The starting design is an antibody Fv set against UPF0435 protein SE_1565 from Staphylococcus epidermidis. The structures here are computer models, and every gain or loss in binding comes from calculation, not experiment.

Target: MSLSNEEMISNIRQKLNIVNQALLNPEKFKSTPHQDISEIYEFVMSKDSFSPSEVTAIADHLGQLRQDMED

Starting design: VH: EVQLVESGGGVVQPGRSLRLSCAASEFTFSIHNMHWVRQAPGKGLEWVALIFAVESIKYYADSVKGRFTISRDNSKNTLYLQMNSLRAEDTAVYYCARESNDDELKIYGMDVWGQGTTVTVSS VL: EIVMTQSPAFMSATPGDKVNISCKASQDVSKWVNWYQQKPGEAAIFIIQEASRLLPGISPRFSGSGYGTDFTLTINNIESEDAAYYFCLQDLIPPFTFGGGTKVEIK

The predicted pose of the binder on its target:
């Protein structure tokens, strides 16, 4: 009954109102450890408002967890 | 009433380590981002480190990066600062501060501060 | 890191004066500057958020303004209890950075 990494990333983008959908592409997180995504997901879903530094920090941290793509 | 109490300060020689603790009470510690801020004698405030409620998200001032580690134990309502390779320049009063998490008023700054603990690094 | 430059570093005021403290950021921080008051030997008190939003319980004699790189804290009708250090802080981009502080004395 747990959400997938991709589902969690999609919900985070929606909750933080990230309009650039390519910024956090859910497909890039398939092999990321589930716990790493789920702790961020739980934080984001625990409250309704976020400071700009919080939004930026969450996006930056997720970007570091994202799988690198070979060209 | 909401309180933060720092402890663990002292006098140490350069190159040594100290661990500061900050005990939180009367609020839900686990949902607040937390800061360390220091003030050298006769000087201004210097922001030191931030740990999110998501404890894997951490930031440090350039002056302490690589030497200090911020951490938290939500089950004990305690914030920590591990300070390694201490230098004379680290001599300061160290404050812990709670970042506000008020969804209704949308307040985001450091709204609660402790009284500080003093760290002196000298030979 | 973003550098926050405060001026003046020190000022002396008479009760009833209007006091302005300047804070300039080395790059655009939009409205994301907070102000803190610190009395000697005490922890700081959060007084203004988002350049101009006065915190609950803070005297309406305090006000703030600015956007981008130039910010001002204003204390109207200054009182002896306002003697303190005042610090701006940018909290848009970690690592967060304080200004150097302004010491205000009341004569």
């Amino acid at each position: 009954m747990s959400l997938s990494n991709e589902e969690m990333i999609s919900n985070i983008r929606q909750k933080l109102n990230i309009v650039n959908q390519a910024l956090l592409n859910p497909e890039k997180f398939k092999s990321t450890p589930h716990q790493d995504i789920s702790e961020i997901y739980e934080f984001v879903m625990s409250k309704d408002s976020f400071s700009p530094s919080e939004v930026t920090a969450i996006a930056d941290h997720l970007g570091q967890l994202r799988q690198d793509m070979e060209d | 009433e909401v309180q933060l109490v720092e402890s663990g300060g002292g006098v140490v020689q350069p190159g040594r380590s100290l661990r500061l603790s900050c005990a939180a009470s009367e609020f839900t510690f686990s949902i607040h981002n937390m800061h360390w801020v220091r003030q050298a004698p006769g000087k201004g405030l210097e922001w030191v480190a931030l740990i999110f409620a998501v404890e894997s998200i951490k930031y440090y001032a350039d002056s302490v990066k690589g030497r200090f580690t911020i951490s938290r134990d939500n089950s004990k309502n305690t914030l920590y600062l591990q300070m390694n390779s201490l230098r004379a320049e680290d001599t300061a009063v160290y404050y812990c501060a709670r970042e506000s998490n008020d969804d209704e008023l949308k307040i985001y700054g450091m709204d609660v501060w402790g009284q500080g603990t003093t760290v002196t690094v000298s030979s | 890191e973003i550098v926050m430059t405060q001026s003046p570093a020190f000022m002396s005021a008479t009760p009833g004066d209007k006091v302005n403290i300047s804070c300039k950021a080395s790059q655009d921080v939009s409205k994301w500057v907070n102000w803190y008051q610190q009395k000697p030997g005490e922890a700081a008190i959060f007084i203004i958020q988002e350049a101009s939003r006065l915190l609950p319980g803070i005297s309406p004699r305090f006000s703030g303004s600015g956007y981008g790189t130039d910010f001002t804290l204003t204390i109207n009708n200054i009182e002896s209890e306002d003697a303190a250090y005042y610090f701006c802080l940018q909290d848009l981009i970690p690592p967060f950075t304080f200004g150097g502080g302004t010491k205000v004395e009341i004569k």

Residues are numbered sequentially along each chain, not by an antibody scheme. CDR-H2 lies across a helical face of the target that includes Glu39, Ile40, Phe43, Ala57 and His61, while CDR-H3 meets the target loop from Lys47 to Ser51. VH Asn33 hydrogen bonds to target Glu54, which also has the like-charged VH Glu99 nearby. VL Trp32 and Phe96 rest against target Pro52 and Ser53, respectively.

Q: What does VH I57P do in CDR-H2?

A: Predicted binding is much weaker than in the starting design. VH Ile57 lies against target His61, but with proline the model cannot place the antibody reliably, so there are no new contacts to compare. Proline restricts the backbone and lacks an amide hydrogen, and may distort this loop.

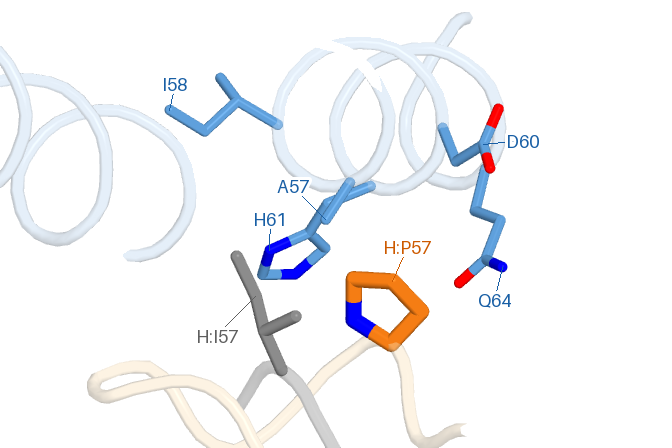
VH I57P near target Ala57, Ile58, Asp60, His61 and Gln64, with the old side chain in gray, the new one in orange and target residues in blue. Each close-up shows one of several predicted models, with close polar atoms joined by dashes; only those that persist from model to model count as bonds in the text.

Q: How does VL W32Y fare in CDR-L1?

A: The prediction is about level with the starting design, which remains the running best. Tryptophan and tyrosine both sit against target Pro52. Aromatic faces pair well with proline rings, and either size seems adequate here.

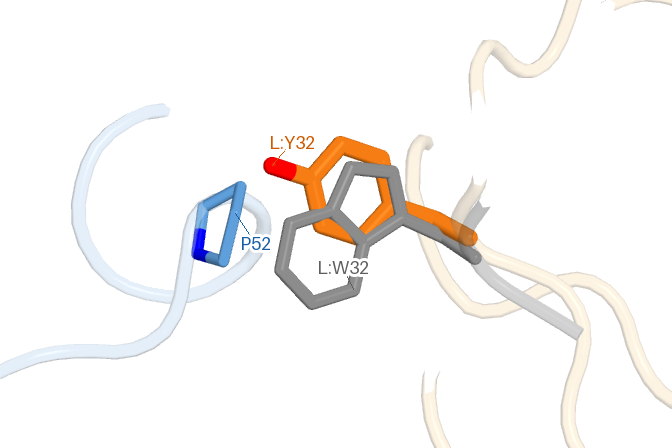
VL W32Y beside target Pro52.

Q: What happens with VH Y108R in CDR-H3?

A: Predicted affinity hardly moves, and tyrosine stays. Its ring lies against target Phe50 and Ser51. Arginine keeps the Ser51 contact, forms a salt bridge with target Glu54 and hydrogen bonds to target Ser49. However, it gives up Phe50 and brings positive charge near target Lys47, while VH Asp103 loses its bonds to Ser49. The gains and losses plausibly cancel.

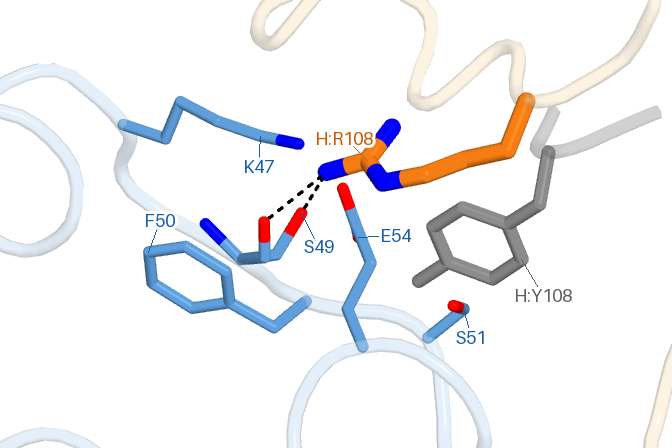
VH Y108R among target Lys47, Ser49, Phe50, Ser51 and Glu54.

Q: And VH Y108F at the same position?

A: This variant comes out ahead in the prediction and becomes the running best. Phenylalanine keeps tyrosine's contacts with target Phe50 and Ser51 and adds target Ser49, while VL Leu92 comes to rest on target Pro52. Removing the hydroxyl may let the ring settle more closely against the target loop.

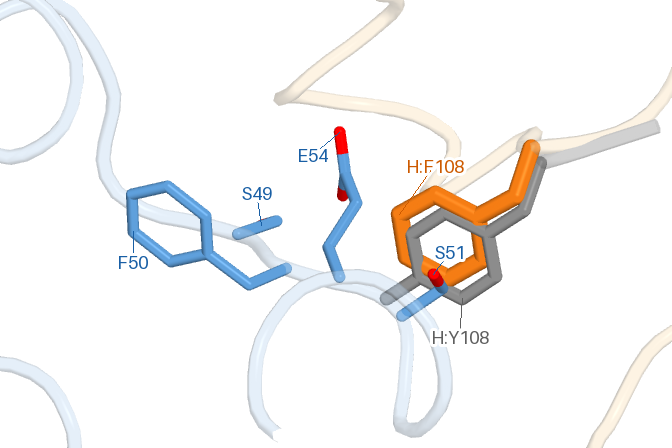
VH Y108F with target Ser49, Phe50, Ser51 and Glu54.

Q: What follows from VH N101S in CDR-H3?

A: The predicted effect is neutral, so the mutation is not kept. VH Asn101 hydrogen bonds to target Lys47 in the starting design but only grazes it in the running best. The shorter serine makes no lasting contact with the target, and apparently little is lost.

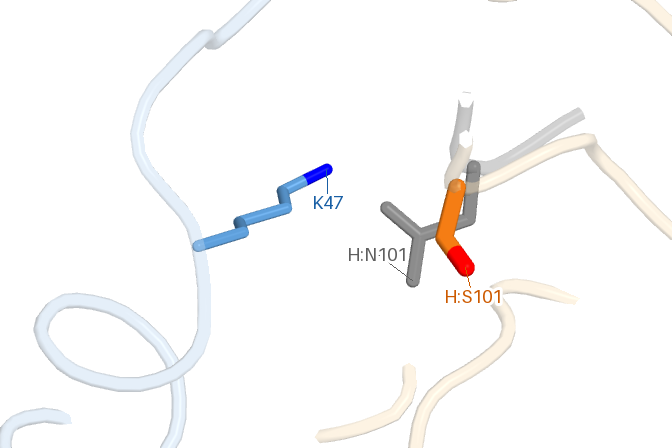
VH N101S near target Lys47.

Q: How does VH A53H play out in CDR-H2?

A: It is expected to hurt badly, and alanine is retained. Both side chains touch target Phe43. The variant even adds contacts, between VH Phe52 and target Phe43 and between VH Tyr59 and target Asp60, so the contacts alone do not explain the loss. Perhaps a space suited to a methyl group cannot take a polar ring without strain.

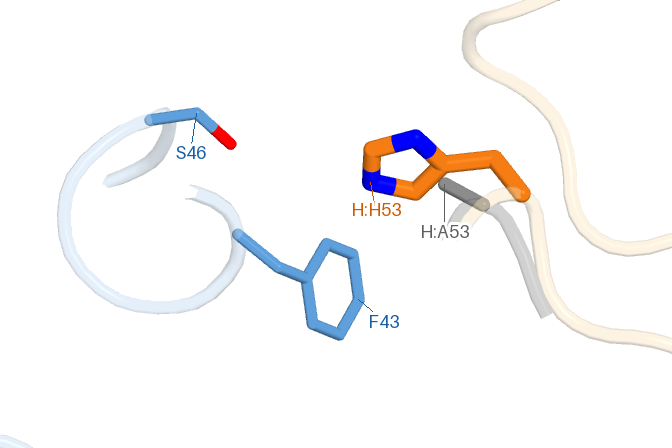
VH A53H beside target Phe43 and Ser46.

Q: What does VH N33H bring to CDR-H1?

A: Predicted affinity increases, and His33 joins Phe108 in the VH of the running best. Asparagine offers a hydrogen bond to target Glu54. Histidine keeps that bond and also presses against Glu54 and target Phe43. A compact polar ring seems well suited to a spot where an acid and an aromatic side chain meet.

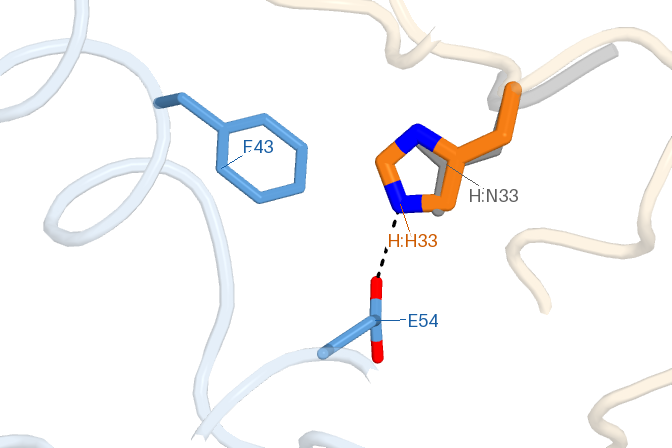
VH N33H with target Phe43 and Glu54.

Q: What is the effect of VL P94I in CDR-L3?

A: Predicted binding is stronger, and the mutation is carried forward. Proline only brushes target Ser53, and isoleucine brushes Ser53 and target Ala57, which explains little. Elsewhere, VH Phe52 takes over contact with target Ile58 from VH Ile57, and VH Tyr59 gains a hydrogen bond to target Asp60. The benefit may be indirect, through a small shift in how the antibody sits.

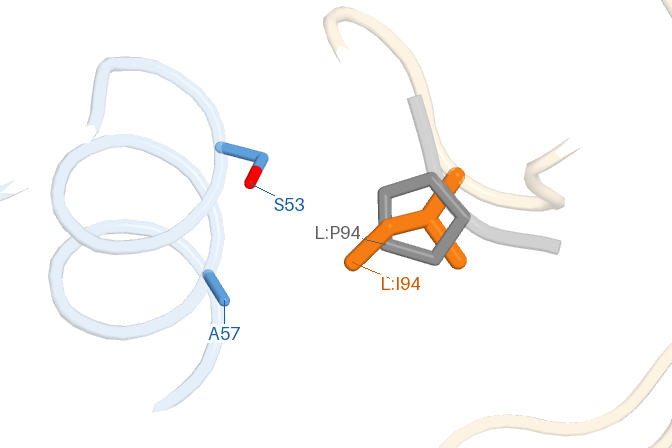
VL P94I near target Ser53 and Ala57.

Q: How does VH F108H compare with the running best?

A: The two are roughly tied in the prediction, and phenylalanine stays. Histidine covers the same target residues, Ser49, Phe50 and Ser51. It also hydrogen bonds to Ser49, but VH Asp103 loses a bond to that residue, so one bond is effectively traded for another. A ring smaller than tyrosine's side chain appears to fit here, whether polar or not.

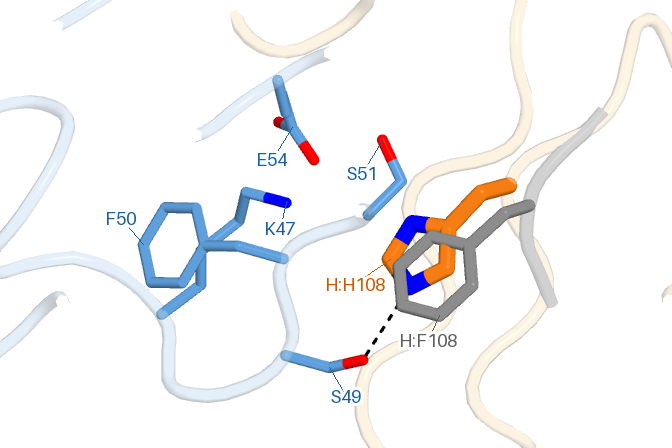
VH F108H among target Lys47, Ser49, Phe50, Ser51 and Glu54.

Q: What comes of VH D103L in CDR-H3?

A: Predicted affinity decreases sharply, and the variant is dropped. Aspartate lies against target Lys47 and Asp48, and hydrogen bonds to the backbone of Asp48 and Ser49 and to the Ser49 side chain. Leucine keeps only the Lys47 contact. CDR-H2 also loses contacts, including the bond from VH Ser56 to target His61, although VH Phe52 picks up target Phe43. Aspartate's bonds probably outweigh any repulsion from target Asp48.

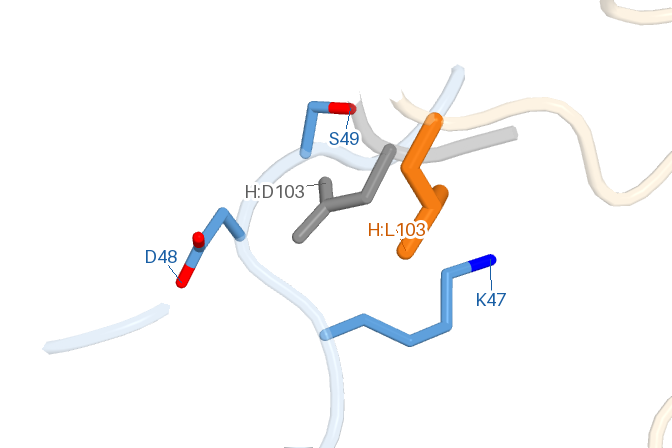
VH D103L beside target Lys47, Asp48 and Ser49.

Q: Where does VH I57S leave the design?

A: It comes out far behind in the prediction, so isoleucine remains. Isoleucine rests against target His61, whereas serine only skims His61 and target Ala57. The neighboring VH Phe52, Ala53 and Val54 lose touch with target Ile58, Phe43 and Glu39, respectively. Taken with the proline result, this suggests that isoleucine's hydrophobic bulk helps seat the whole of CDR-H2.

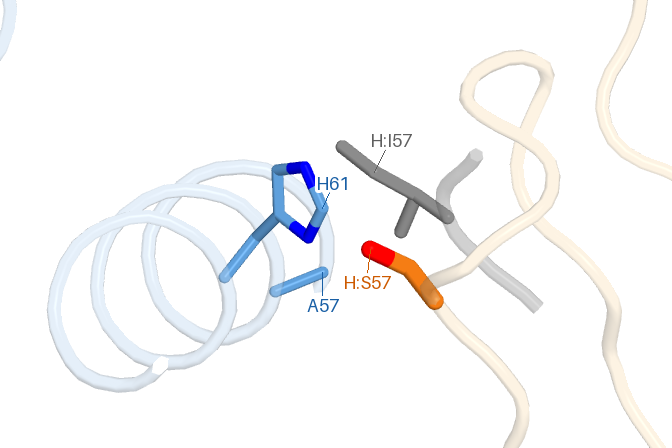
VH I57S near target Ala57 and His61.

Q: What about VL L92W in CDR-L3?

A: No real change in binding is predicted, and leucine is kept. Both residues contact target Pro52, and in the variant VL Trp32 also reaches target Ser51. Leucine seems to cover the proline well enough already.

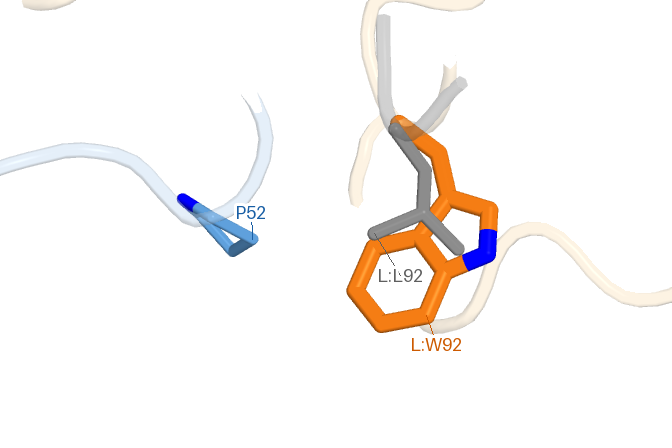
VL L92W beside target Pro52.

Q: How does VH N101F perform?

A: It is expected neither to help nor to hurt, leaving asparagine in place. Phenylalanine turns a glancing touch on target Lys47 into a fuller contact, and VH Glu99 is no longer close to target Glu54. Both changes look favorable on paper, so the contacts do not account for the tie. Since serine is also neutral, this position probably contributes little.

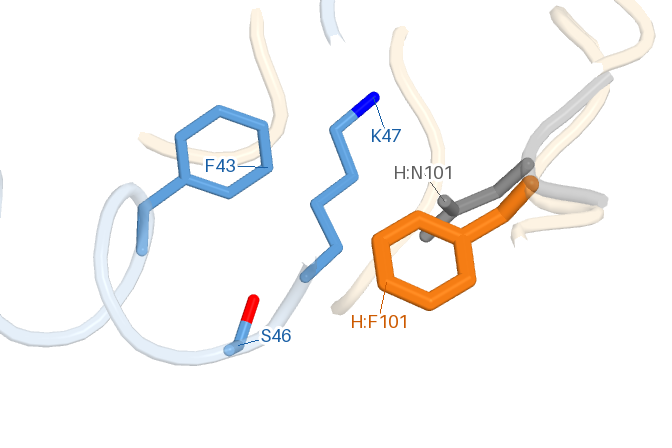
VH N101F with target Phe43, Ser46 and Lys47.

Q: What does VH H33R do near target Glu54?

A: The predicted effect is strongly negative, and histidine stays. Histidine touches target Phe43 and hydrogen bonds to Glu54. Arginine loses both and bonds to target Ser53 instead, forming no salt bridge. VH Phe52 gains contact with Phe43, but VH Lys106 leaves target Ser49 and the backbone bond between VL Asp91 and Ser53 disappears. Arginine is probably too long for a site that accommodates asparagine and histidine.

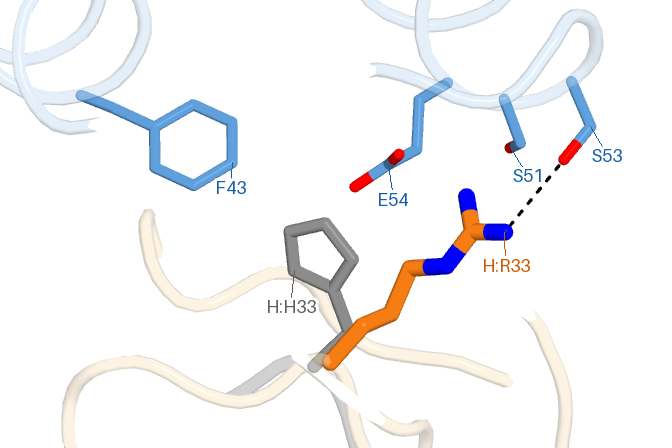
VH H33R among target Phe43, Ser51, Ser53 and Glu54.

Q: What is the result of VH D103Y?

A: Predicted binding is weaker, though the drop is smaller than with leucine, and aspartate is retained. Tyrosine preserves the contacts with target Lys47 and Asp48, but aspartate's hydrogen bonds to the loop give way to a backbone bond with target Ser49. Keeping part of the grip may soften the loss, yet neither substitute replaces the carboxylate.

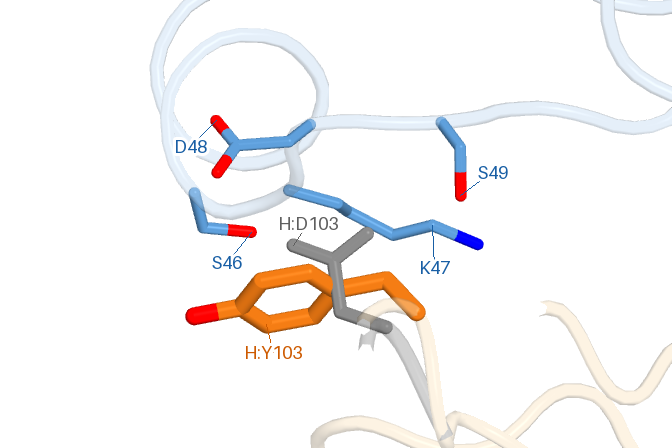
VH D103Y with target Ser46, Lys47, Asp48 and Ser49.

The best design overall carries VH N33H, VH Y108F and VL P94I. It comes out far ahead of the starting design in the prediction, and its interface is modelled with confidence.

Final design: VH: EVQLVESGGGVVQPGRSLRLSCAASEFTFSIHHMHWVRQAPGKGLEWVALIFAVESIKYYADSVKGRFTISRDNSKNTLYLQMNSLRAEDTAVYYCARESNDDELKIFGMDVWGQGTTVTVSS VL: EIVMTQSPAFMSATPGDKVNISCKASQDVSKWVNWYQQKPGEAAIFIIQEASRLLPGISPRFSGSGYGTDFTLTINNIESEDAAYYFCLQDLIIPFTFGGGTKVEIK

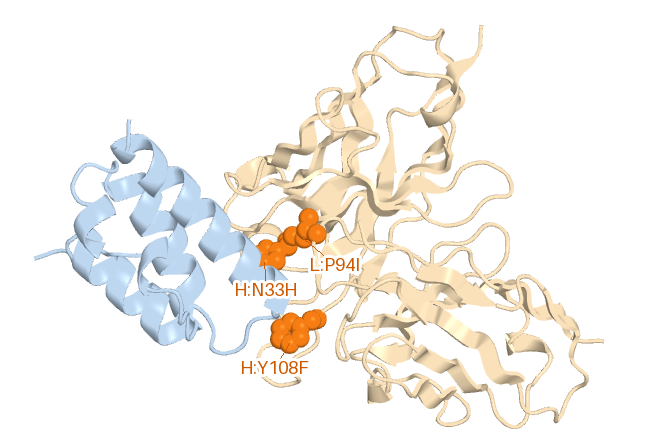
The whole final complex, with the target in pale blue, the binder in pale orange and the side chains that differ from the start as orange spheres.

On the target's helical face, the predictions favor a close-fitting CDR-H2, with a small alanine at VH 53 against target Phe43 and a bulky, hydrophobic isoleucine at VH 57 against target His61. VH Phe52, Val54, Ser56 and Tyr59 complete that surface, though they are not varied here. At VH 33 the preference is for histidine, which both bonds to target Glu54 and touches Phe43.

Along the target loop, the predictions favor aspartate at VH 103 to accept hydrogen bonds, and phenylalanine or histidine at VH 108 to cover target Ser49 to Ser51. Target Pro52 accepts tryptophan or tyrosine at VL 32 and leucine or tryptophan at VL 92. Isoleucine is preferred to proline at VL 94, and VH 101 tolerates both small and large side chains.

The choices to avoid are proline or serine at VH 57, histidine at VH 53, arginine at VH 33, and leucine or tyrosine at VH 103. In these models, fit and well-placed hydrogen bonds appear to matter more than simply matching the target's charges.